# Redesigning a minibinder for a collagen triple helix repeat family protein

The target is a collagen triple helix repeat family protein from Eubacteriales.

Target sequence: MTGATGVGIAEYAYIYNLGLQVVPIEADISFSNNGVILGNITHALGTAPIILGDAGTYSIWFNASCNEPNQFALFQNGAAVAGAIYGSGAGTQPNPGMVMVIANAGDVLTLRNHSSAAAVTLQTLAGGTQSNADAAILIQKMT

Starting binder: SNGEPMSAEELLELREEMMEMYMEMQEAEESGSMSKKELQEMKKELQEMVMEYMQGFIKYAAQ

Co-folded model of the target and the binder:
């Protein structure tokens, strides 16, 4: 098993969305693609949930880039993680965030349009002619 | 910095700094020791660091 040995992380996953997606208030982002994955983190393409197969402490890094001002939050097993609501007061720019969570084996993560004023549209073709990663989540197991 | 790939050491340092900022913000919010404005300023700084870290880690892991 090869990991990011220079940075000491045994399990990680980069999971992202390409293309247009309308996300209603209190709906979760569906992620169309899996990038690099090492360990027991799983995600079925085109779905919202990401499964943490192993118990541990995780750092979770995420972004949603919407046409509209927005607030997104990380949810764990259907509950908002404390301190995980991040907002952008303007559209057409990234709305990144990070949190740390303690997880049991099998815990489920989602990235939810939790408290925006309205449904939002993930911004595709931003600044160019190719589909961009308009939502992304990077998961790293710390312990 | 800008335009240069991050080394493993730089990634570890940035991650540690961000984790410390996150924990400080959580503690300050629970204790009320920091104003809403101060918390929002830290949160915005953290948001900028998130983009740098994600991009840097993804490039590093793909090598």
């Amino acid at each position: 098993m090869t990991g990011a040995t220079g940075v000491g992380i045994a399990e990680y996953a980069y999971i992202y969305n390409l293309g247009l997606q309308v996300v209603p208030i209190e709906a979760d982002i569906s992620f169309s693609n899996n990038g690099v994955i090492l360990g027991n983190i799983t995600h079925a393409l085109g779905t919202a949930p990401i499964i943490l197969g192993d118990a541990g402490t995780y750092s979770i890094w995420f972004n949603a880039s919407c046409n509209e001002p927005n607030q997104f939050a990380l949810f764990q097993n259907g509950a908002a993680v404390a301190g995980a609501i991040y907002g952008s007061g303007a559209g057409t720019q990234p709305n990144p965030g990070m949190v740390m969570v303690i997880a049991n084996a099998g815990d489920v993560l989602t990235l939810r349009n939790h408290s925006s004023a309205a449904a939002v549209t993930l911004q595709t073709l931003a600044g160019g002619t190719q589909s961009n990663a308009d939502a992304a989540i990077l998961i790293q197991k710390m312990t | 910095s800008n335009g240069e790939p991050m080394s493993a050491e730089e990634l570890l340092e940035l991650r540690e700094e961000m984790m410390e900022m996150y924990m400080e913000m959580q503690e300050a919010e629970e204790s009320g020791s920091m104003s809403k404005k101060e918390l929002q300023e830290m949160k915005k700084e953290l948001q900028e660091m998130v983009m740098e870290y994600m991009q840097g880690f993804i490039k590093y892991a793909a090598q």

Every structure here is computed, and every verdict on binding comes from a prediction of the interface rather than a measurement.

## Met51Gly

The binder's Met51, in helix 3, rests against target Asn63 and Pro96. Replacing it with glycine has a strongly negative predicted effect, and the starting design remains the running best. The candidate cannot be placed reliably on the target. Glycine removes the side chain and tends to loosen helices, and either could explain the loss.

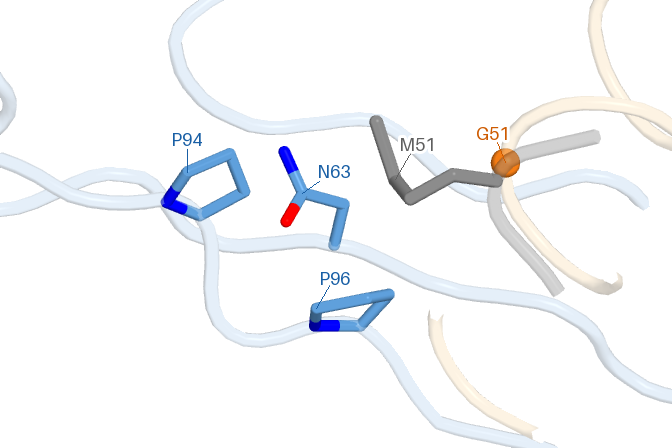
Met51Gly beside target Asn63, Pro94 and Pro96, with the old side chain in gray, the new one in orange and target residues in blue. Only one of the repeated predictions is pictured each time, with dashes for its possible hydrogen bonds; the description keeps to bonds found in a majority of the models.

## Met54Ser

One turn along, serine replaces binder Met54, which lies across target Trp61, Phe62, Ala136, Ile137 and Leu138. The predicted effect is heavily negative, with no trustworthy complex. A short, polar side chain is probably a poor cover for this broad hydrophobic patch.

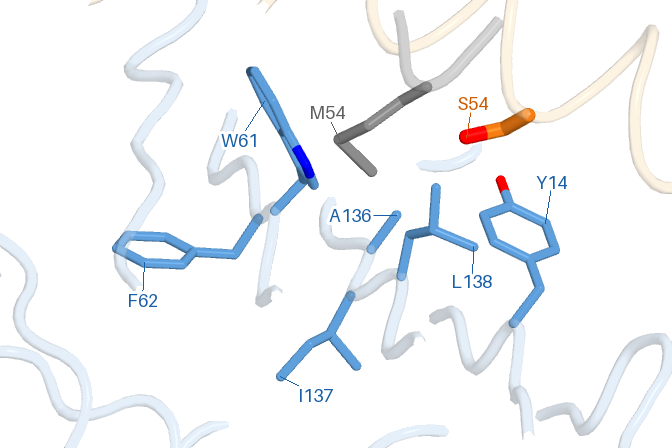
Met54Ser among target Trp61, Phe62, Ala136, Ile137 and Leu138.

## Val50Met

Binder Val50 sits against target Trp61, Pro96, Gly97 and Met98, and this candidate lengthens it to methionine. The prediction turns sharply negative, and the binder's position becomes uncertain. Both residues are hydrophobic, so the likely problem is shape: the site seems to suit a compact side chain.

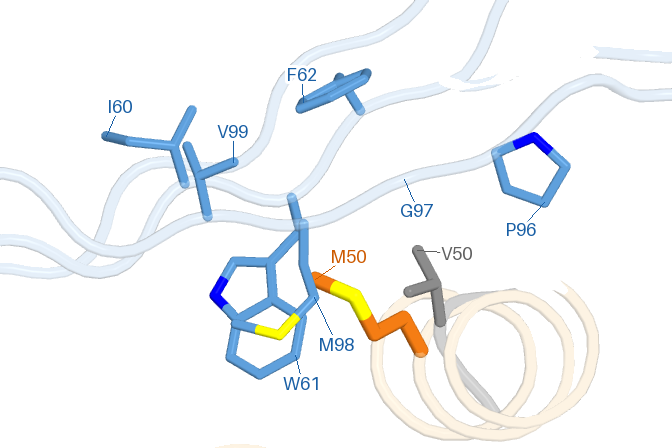
Val50Met laid onto the earlier design's pose, near target Trp61, Pro96, Gly97 and Met98.

## Tyr22Arg + Lys43Leu + Val50Leu

Each binder helix receives a replacement. Tyr22 covers target Met98, Val99 and Met100 and hydrogen-bonds to the Ala82 backbone. Lys43 touches target Tyr86 and bonds to the Ile85 backbone, while Val50 occupies its site by target Trp61.

The combined predicted effect is strongly negative, leaving no dependable placement. Losing the aromatic ring or crowding position 50 could be responsible, but the causes cannot be separated.

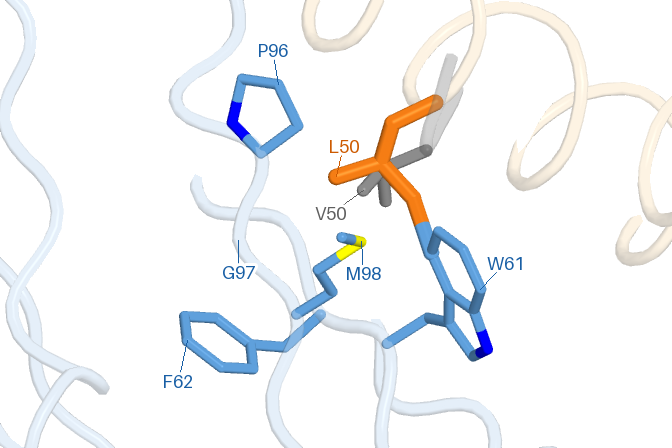
Val50Leu with target Trp61, Phe62, Pro96, Gly97 and Met98.

## Arg15Tyr + Tyr53Phe

Binder Arg15 runs along target Ile9, Trp61 and Met142. Binder Tyr53 meets target Trp61 and Leu138 and hydrogen-bonds to Gln140. Replacing both has a large negative predicted effect, and no convincing complex emerges. Phenylalanine lacks a hydroxyl to offer target Gln140, and a rigid ring may fit poorly where flexible arginine lay.

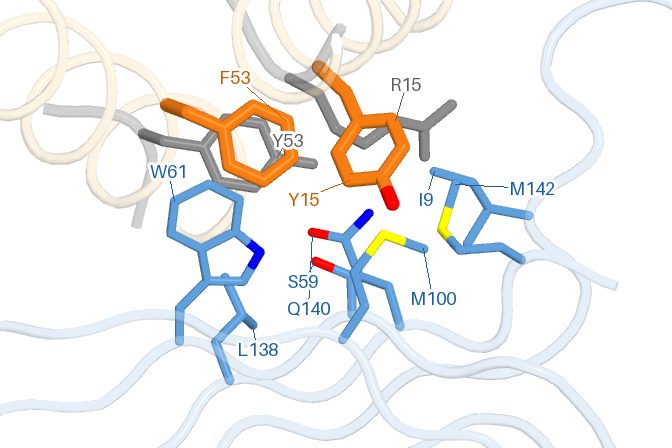
Arg15Tyr + Tyr53Phe near target Ile9, Trp61, Leu138, Gln140 and Met142.

## Leu12Thr + Gln47Phe + Ala61Trp

Binder Leu12 touches target Val7, and binder Ala61 touches target Tyr12. Binder Gln47 lies against target Tyr86 and Pro96, with hydrogen bonds to Asn95 and the backbones of Gly87 and Pro96.

The predicted effect is deeply negative, and the binder finds no clear resting place. Phenylalanine cannot reproduce glutamine's hydrogen bonds, which is one plausible cause. The bulk of tryptophan at position 61 is another.

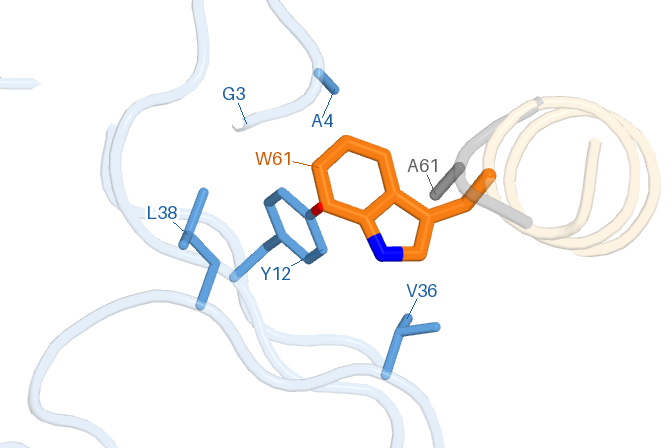
Ala61Trp laid onto the earlier design's pose, near target Ala4, Tyr12 and Val36.

## Met19Ile

In helix 1, isoleucine replaces binder Met19, which reaches target Met100 and Met142. The predicted effect is positive, and this candidate becomes the running best.

Ile19 keeps only the contact with target Met100, and binder Phe57 loses touch with target Ile9, so the contacts do not explain the gain. A less flexible hydrophobic side chain may simply settle more easily here.

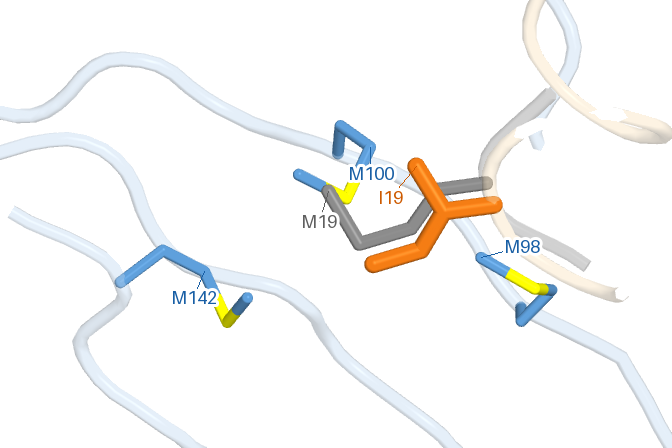
Met19Ile beside target Met98, Met100 and Met142.

## Tyr22Phe

In the running best, binder Tyr22 lies over target Met98, Val99 and Met100 and now hydrogen-bonds to the Met100 backbone. Phenylalanine removes just its hydroxyl. The result is a strongly negative predicted effect, with no reliable bound arrangement. A ring alone appears insufficient, suggesting that the hydroxyl's polarity or extra reach matters.

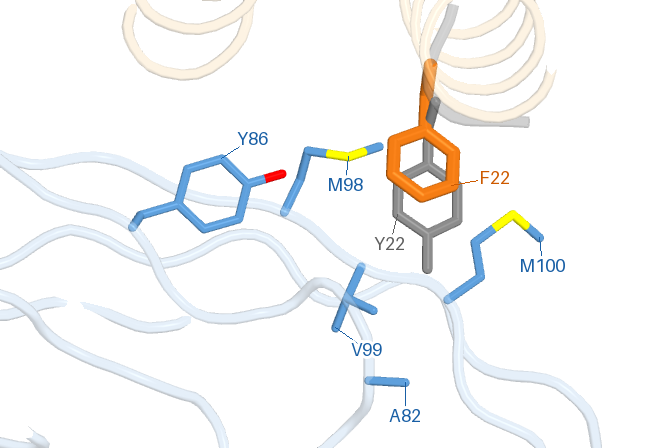
Tyr22Phe with target Ala82, Met98, Val99 and Met100.

## Leu11His + Phe57Asn + Ile58Phe

Binder Leu11 touches target Val7, and binder Ile58 touches target Tyr14. Binder Phe57 nestles among target Ala4, Val7, Tyr12, Leu138 and Gln140. Replacing all three is negative by a wide margin in the prediction.

None of the new residues holds a lasting contact. Elsewhere, binder Arg15 trades a hydrogen bond with the target's Val7 backbone for one with Gln140, and binder Met54 loses target Ile137. Putting polar residues on a mostly hydrophobic surface probably loosens this end of the interface.

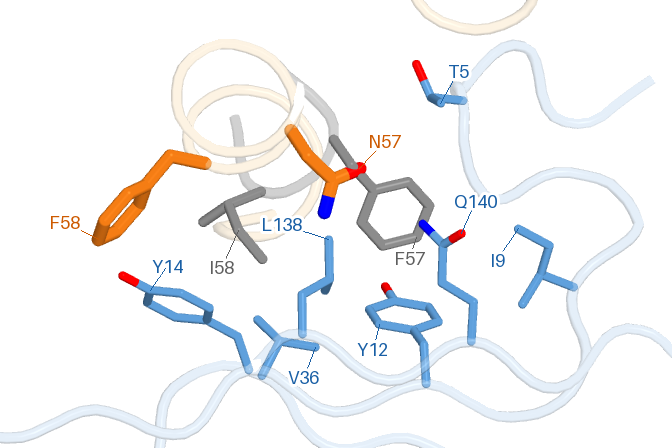
Phe57Asn + Ile58Phe near target Tyr12, Tyr14, Leu138 and Gln140.

## Ala61Gly

Near the end of helix 3, glycine removes the methyl group that binder Ala61 sets against target Tyr12. The predicted effect is negative. Gly61 has no consistent partner, and binder Phe57 slips away from target Val7 and Gln140. The methyl may both supply a contact and steady the helix that positions Phe57.

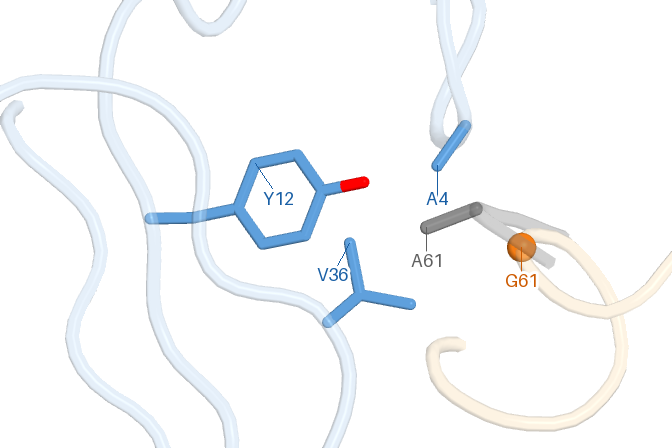
Ala61Gly beside target Ala4, Tyr12 and Val36.

## Arg15Phe + Gln26Ile + Ile58Trp

Binder Arg15 bonds to the target's Val7 backbone while lying along Ile9, Trp61 and Met142. Binder Gln26 only grazes target Ala82 and Gly83, and binder Ile58 meets target Tyr14.

Together the replacements have a severely negative predicted effect, and the binding position is unresolved. As before, a ring at position 15 accompanies a large loss. That hints at a preference for arginine, although neither candidate tests it alone.

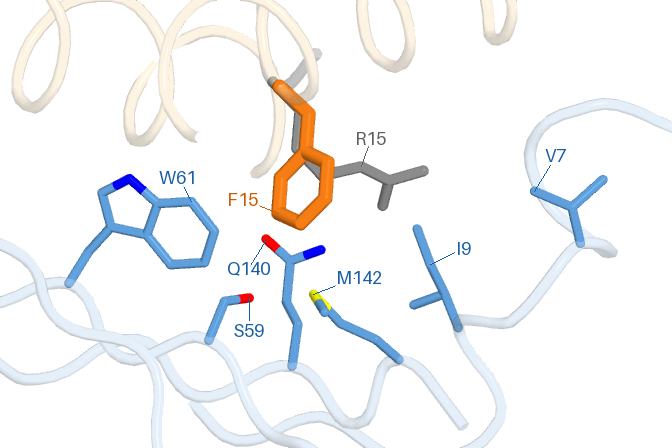
Arg15Phe among target Val7, Ile9, Trp61 and Met142.

## Met18Lys + Tyr22Trp

Binder Met18 contacts target Trp61 and Met98. One turn away, binder Tyr22 covers target Met98 through Met100 and bonds to the Met100 backbone. The pair's predicted effect is positive, and both replacements join Ile19 in the running best.

Lys18 keeps the contact with target Trp61, and Trp22 covers the same stretch as tyrosine without the hydrogen bond. Binder Leu46 gains target Tyr86, while binder Val50 loses target Gly97 and Met98. The larger ring may compensate for the missing bond, and lysine's carbon chain may partly stand in for methionine, but neither earns the credit alone.

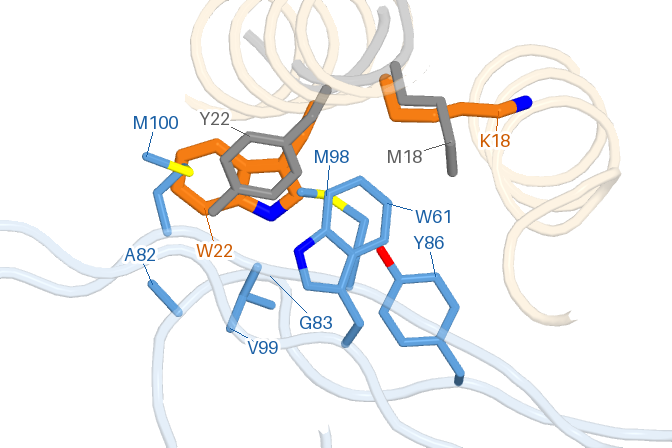
Met18Lys + Tyr22Trp with target Trp61, Met98, Val99 and Met100.

## Phe57Ile

Isoleucine replaces binder Phe57, which now contacts target Ala4, Val7, Ile9, Tyr12, Leu138 and Gln140. A large negative predicted effect follows, with no credible placement. Hydrophobicity alone seems inadequate, probably because a smaller, branched side chain cannot span the surface that the flat ring covers.

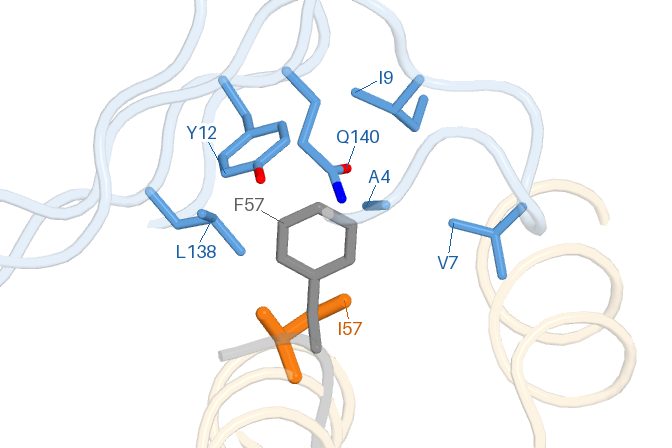
Phe57Ile laid onto the earlier design's pose, among target Ala4, Val7, Ile9, Tyr12, Leu138 and Gln140.

## Ile19Leu + Leu46Glu + Ala61Lys

On the binder, Ile19 touches target Met100, Leu46 lies against target Tyr86 and Met98, and Ala61 meets target Tyr12. The predicted effect of changing them is strongly negative, and the complex is too uncertain to interpret. Introducing charges at nonpolar contacts is a likely cost, though the change of shape at position 19 may contribute.

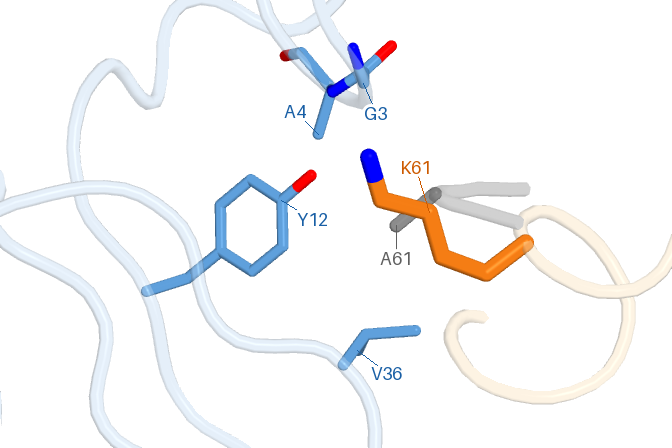
Ala61Lys laid onto the earlier design's pose, near target Ala4, Tyr12 and Val36.

## Trp22Phe + Ile58Pro

This candidate shrinks binder Trp22, which covers target Met98 through Met100, and puts proline in place of binder Ile58, beside target Tyr14. The predicted effect is steeply negative, with no settled binding position. Both replacements are suspect: phenylalanine has already fared badly at position 22, and proline is likely to disrupt helix 3.

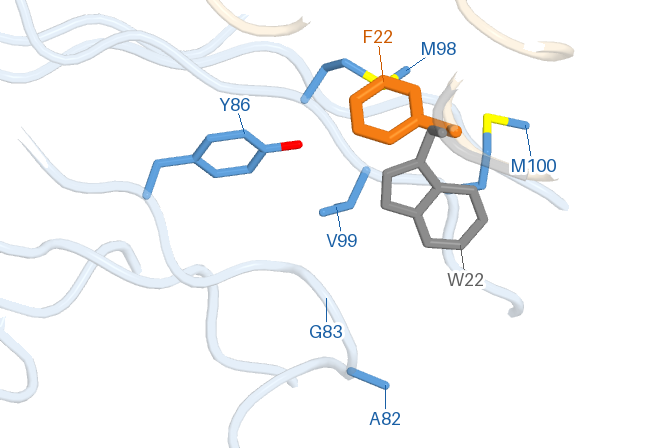
Trp22Phe laid onto the earlier design's pose, beside target Met98, Val99 and Met100.

## Met23Tyr + Lys43Thr + Met51Leu

Binder Met23 has no persistent contact with the target. Binder Lys43 touches target Tyr86 and bonds to the Ile85 backbone, and binder Met51 rests on target Asn63 and Pro96. The predicted effect comes out positive, and all three replacements enter the running best.

Tyr23 reaches target Met100, Thr43 keeps target Tyr86 without the backbone bond, and Leu51 meets target Asn63 and Pro94. Binder Trp22 also gains a hydrogen bond to the target's Gly83 backbone. A closer fit around positions 22 and 23 may explain the gain, but no replacement is isolated.

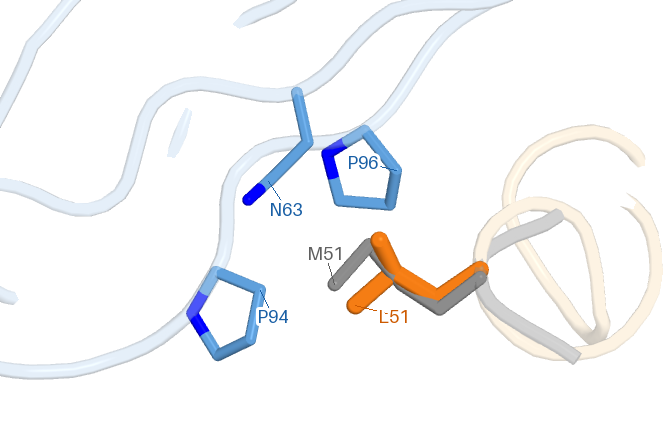
Met51Leu beside target Asn63, Pro94 and Pro96.

## Val50Ala + Leu51Val

Two binder neighbours are shortened: Val50, against target Trp61 and Pro96, and Leu51, against target Asn63 and Pro94. The predicted effect is heavily negative, and the binder cannot be located with confidence. The shorter side chains may leave gaps, and valine at position 51 also favors a helix less than leucine does.

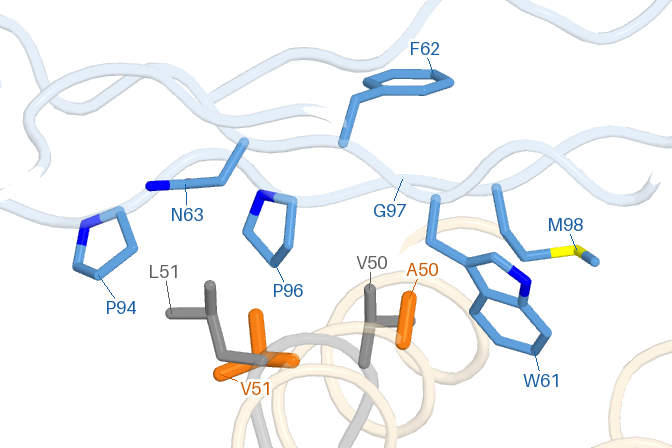
Val50Ala + Leu51Val laid onto the earlier design's pose, near target Trp61, Asn63, Pro94 and Pro96.

## Gln26Arg

Arginine replaces binder Gln26, which just brushes target Ala82 and Gly83. The predicted effect is roughly neutral, so the running best keeps glutamine. Arg26 does lean on target Gly83, but this peripheral loop contact appears to add little.

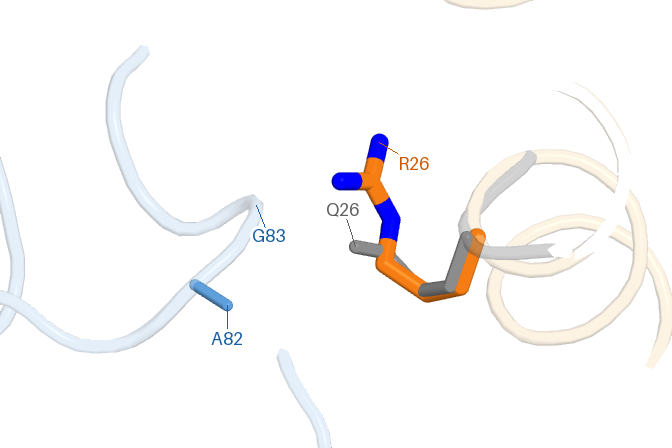
Gln26Arg beside target Ala82 and Gly83.

## The resulting design

The best design carries Met18Lys + Met19Ile + Tyr22Trp + Met23Tyr + Lys43Thr + Met51Leu. Its predicted binding is far better than that of the starting design, and its interface is modelled with confidence.

Final binder: SNGEPMSAEELLELREEKIEMWYEMQEAEESGSMSKKELQEMTKELQEMVLEYMQGFIKYAAQ

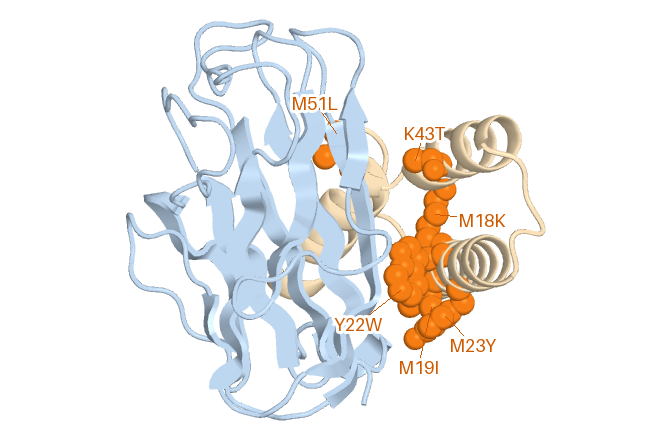
The whole final complex, with the target in pale blue, the binder in pale orange and side chains that differ from the start as orange spheres.

## What this target wants from a binder

The predictions favor a closely fitted hydrophobic face on binder helix 3, laid across the target's strands around Trp61, Pro96 and Leu138. On the binder, that means compact valine at 50, leucine or methionine at 51, a long nonpolar methionine at 54, an aromatic ring at 57 and alanine at 61. Binder Tyr53 and Ile58 complete this face, though they are only tested alongside other replacements.

On binder helix 1, the predictions favor covering target Met98 through Met100 with isoleucine at 19 and a large ring bearing a polar group at 22. Tryptophan or tyrosine serves there, while phenylalanine does not. Binder Lys18 and Tyr23 each belong to a favorable combination, and arginine at 26 makes little difference.

Binder Arg15, Trp22, Gln47 and Tyr53 supply the modelled hydrogen bonds, whereas the bond from position 43 appears dispensable. The predictions argue against glycine or proline in helix 3, resizing position 50, and polar or charged replacements at binder positions 46, 54, 57 and 61. The evidence is firmest where a replacement is tested alone.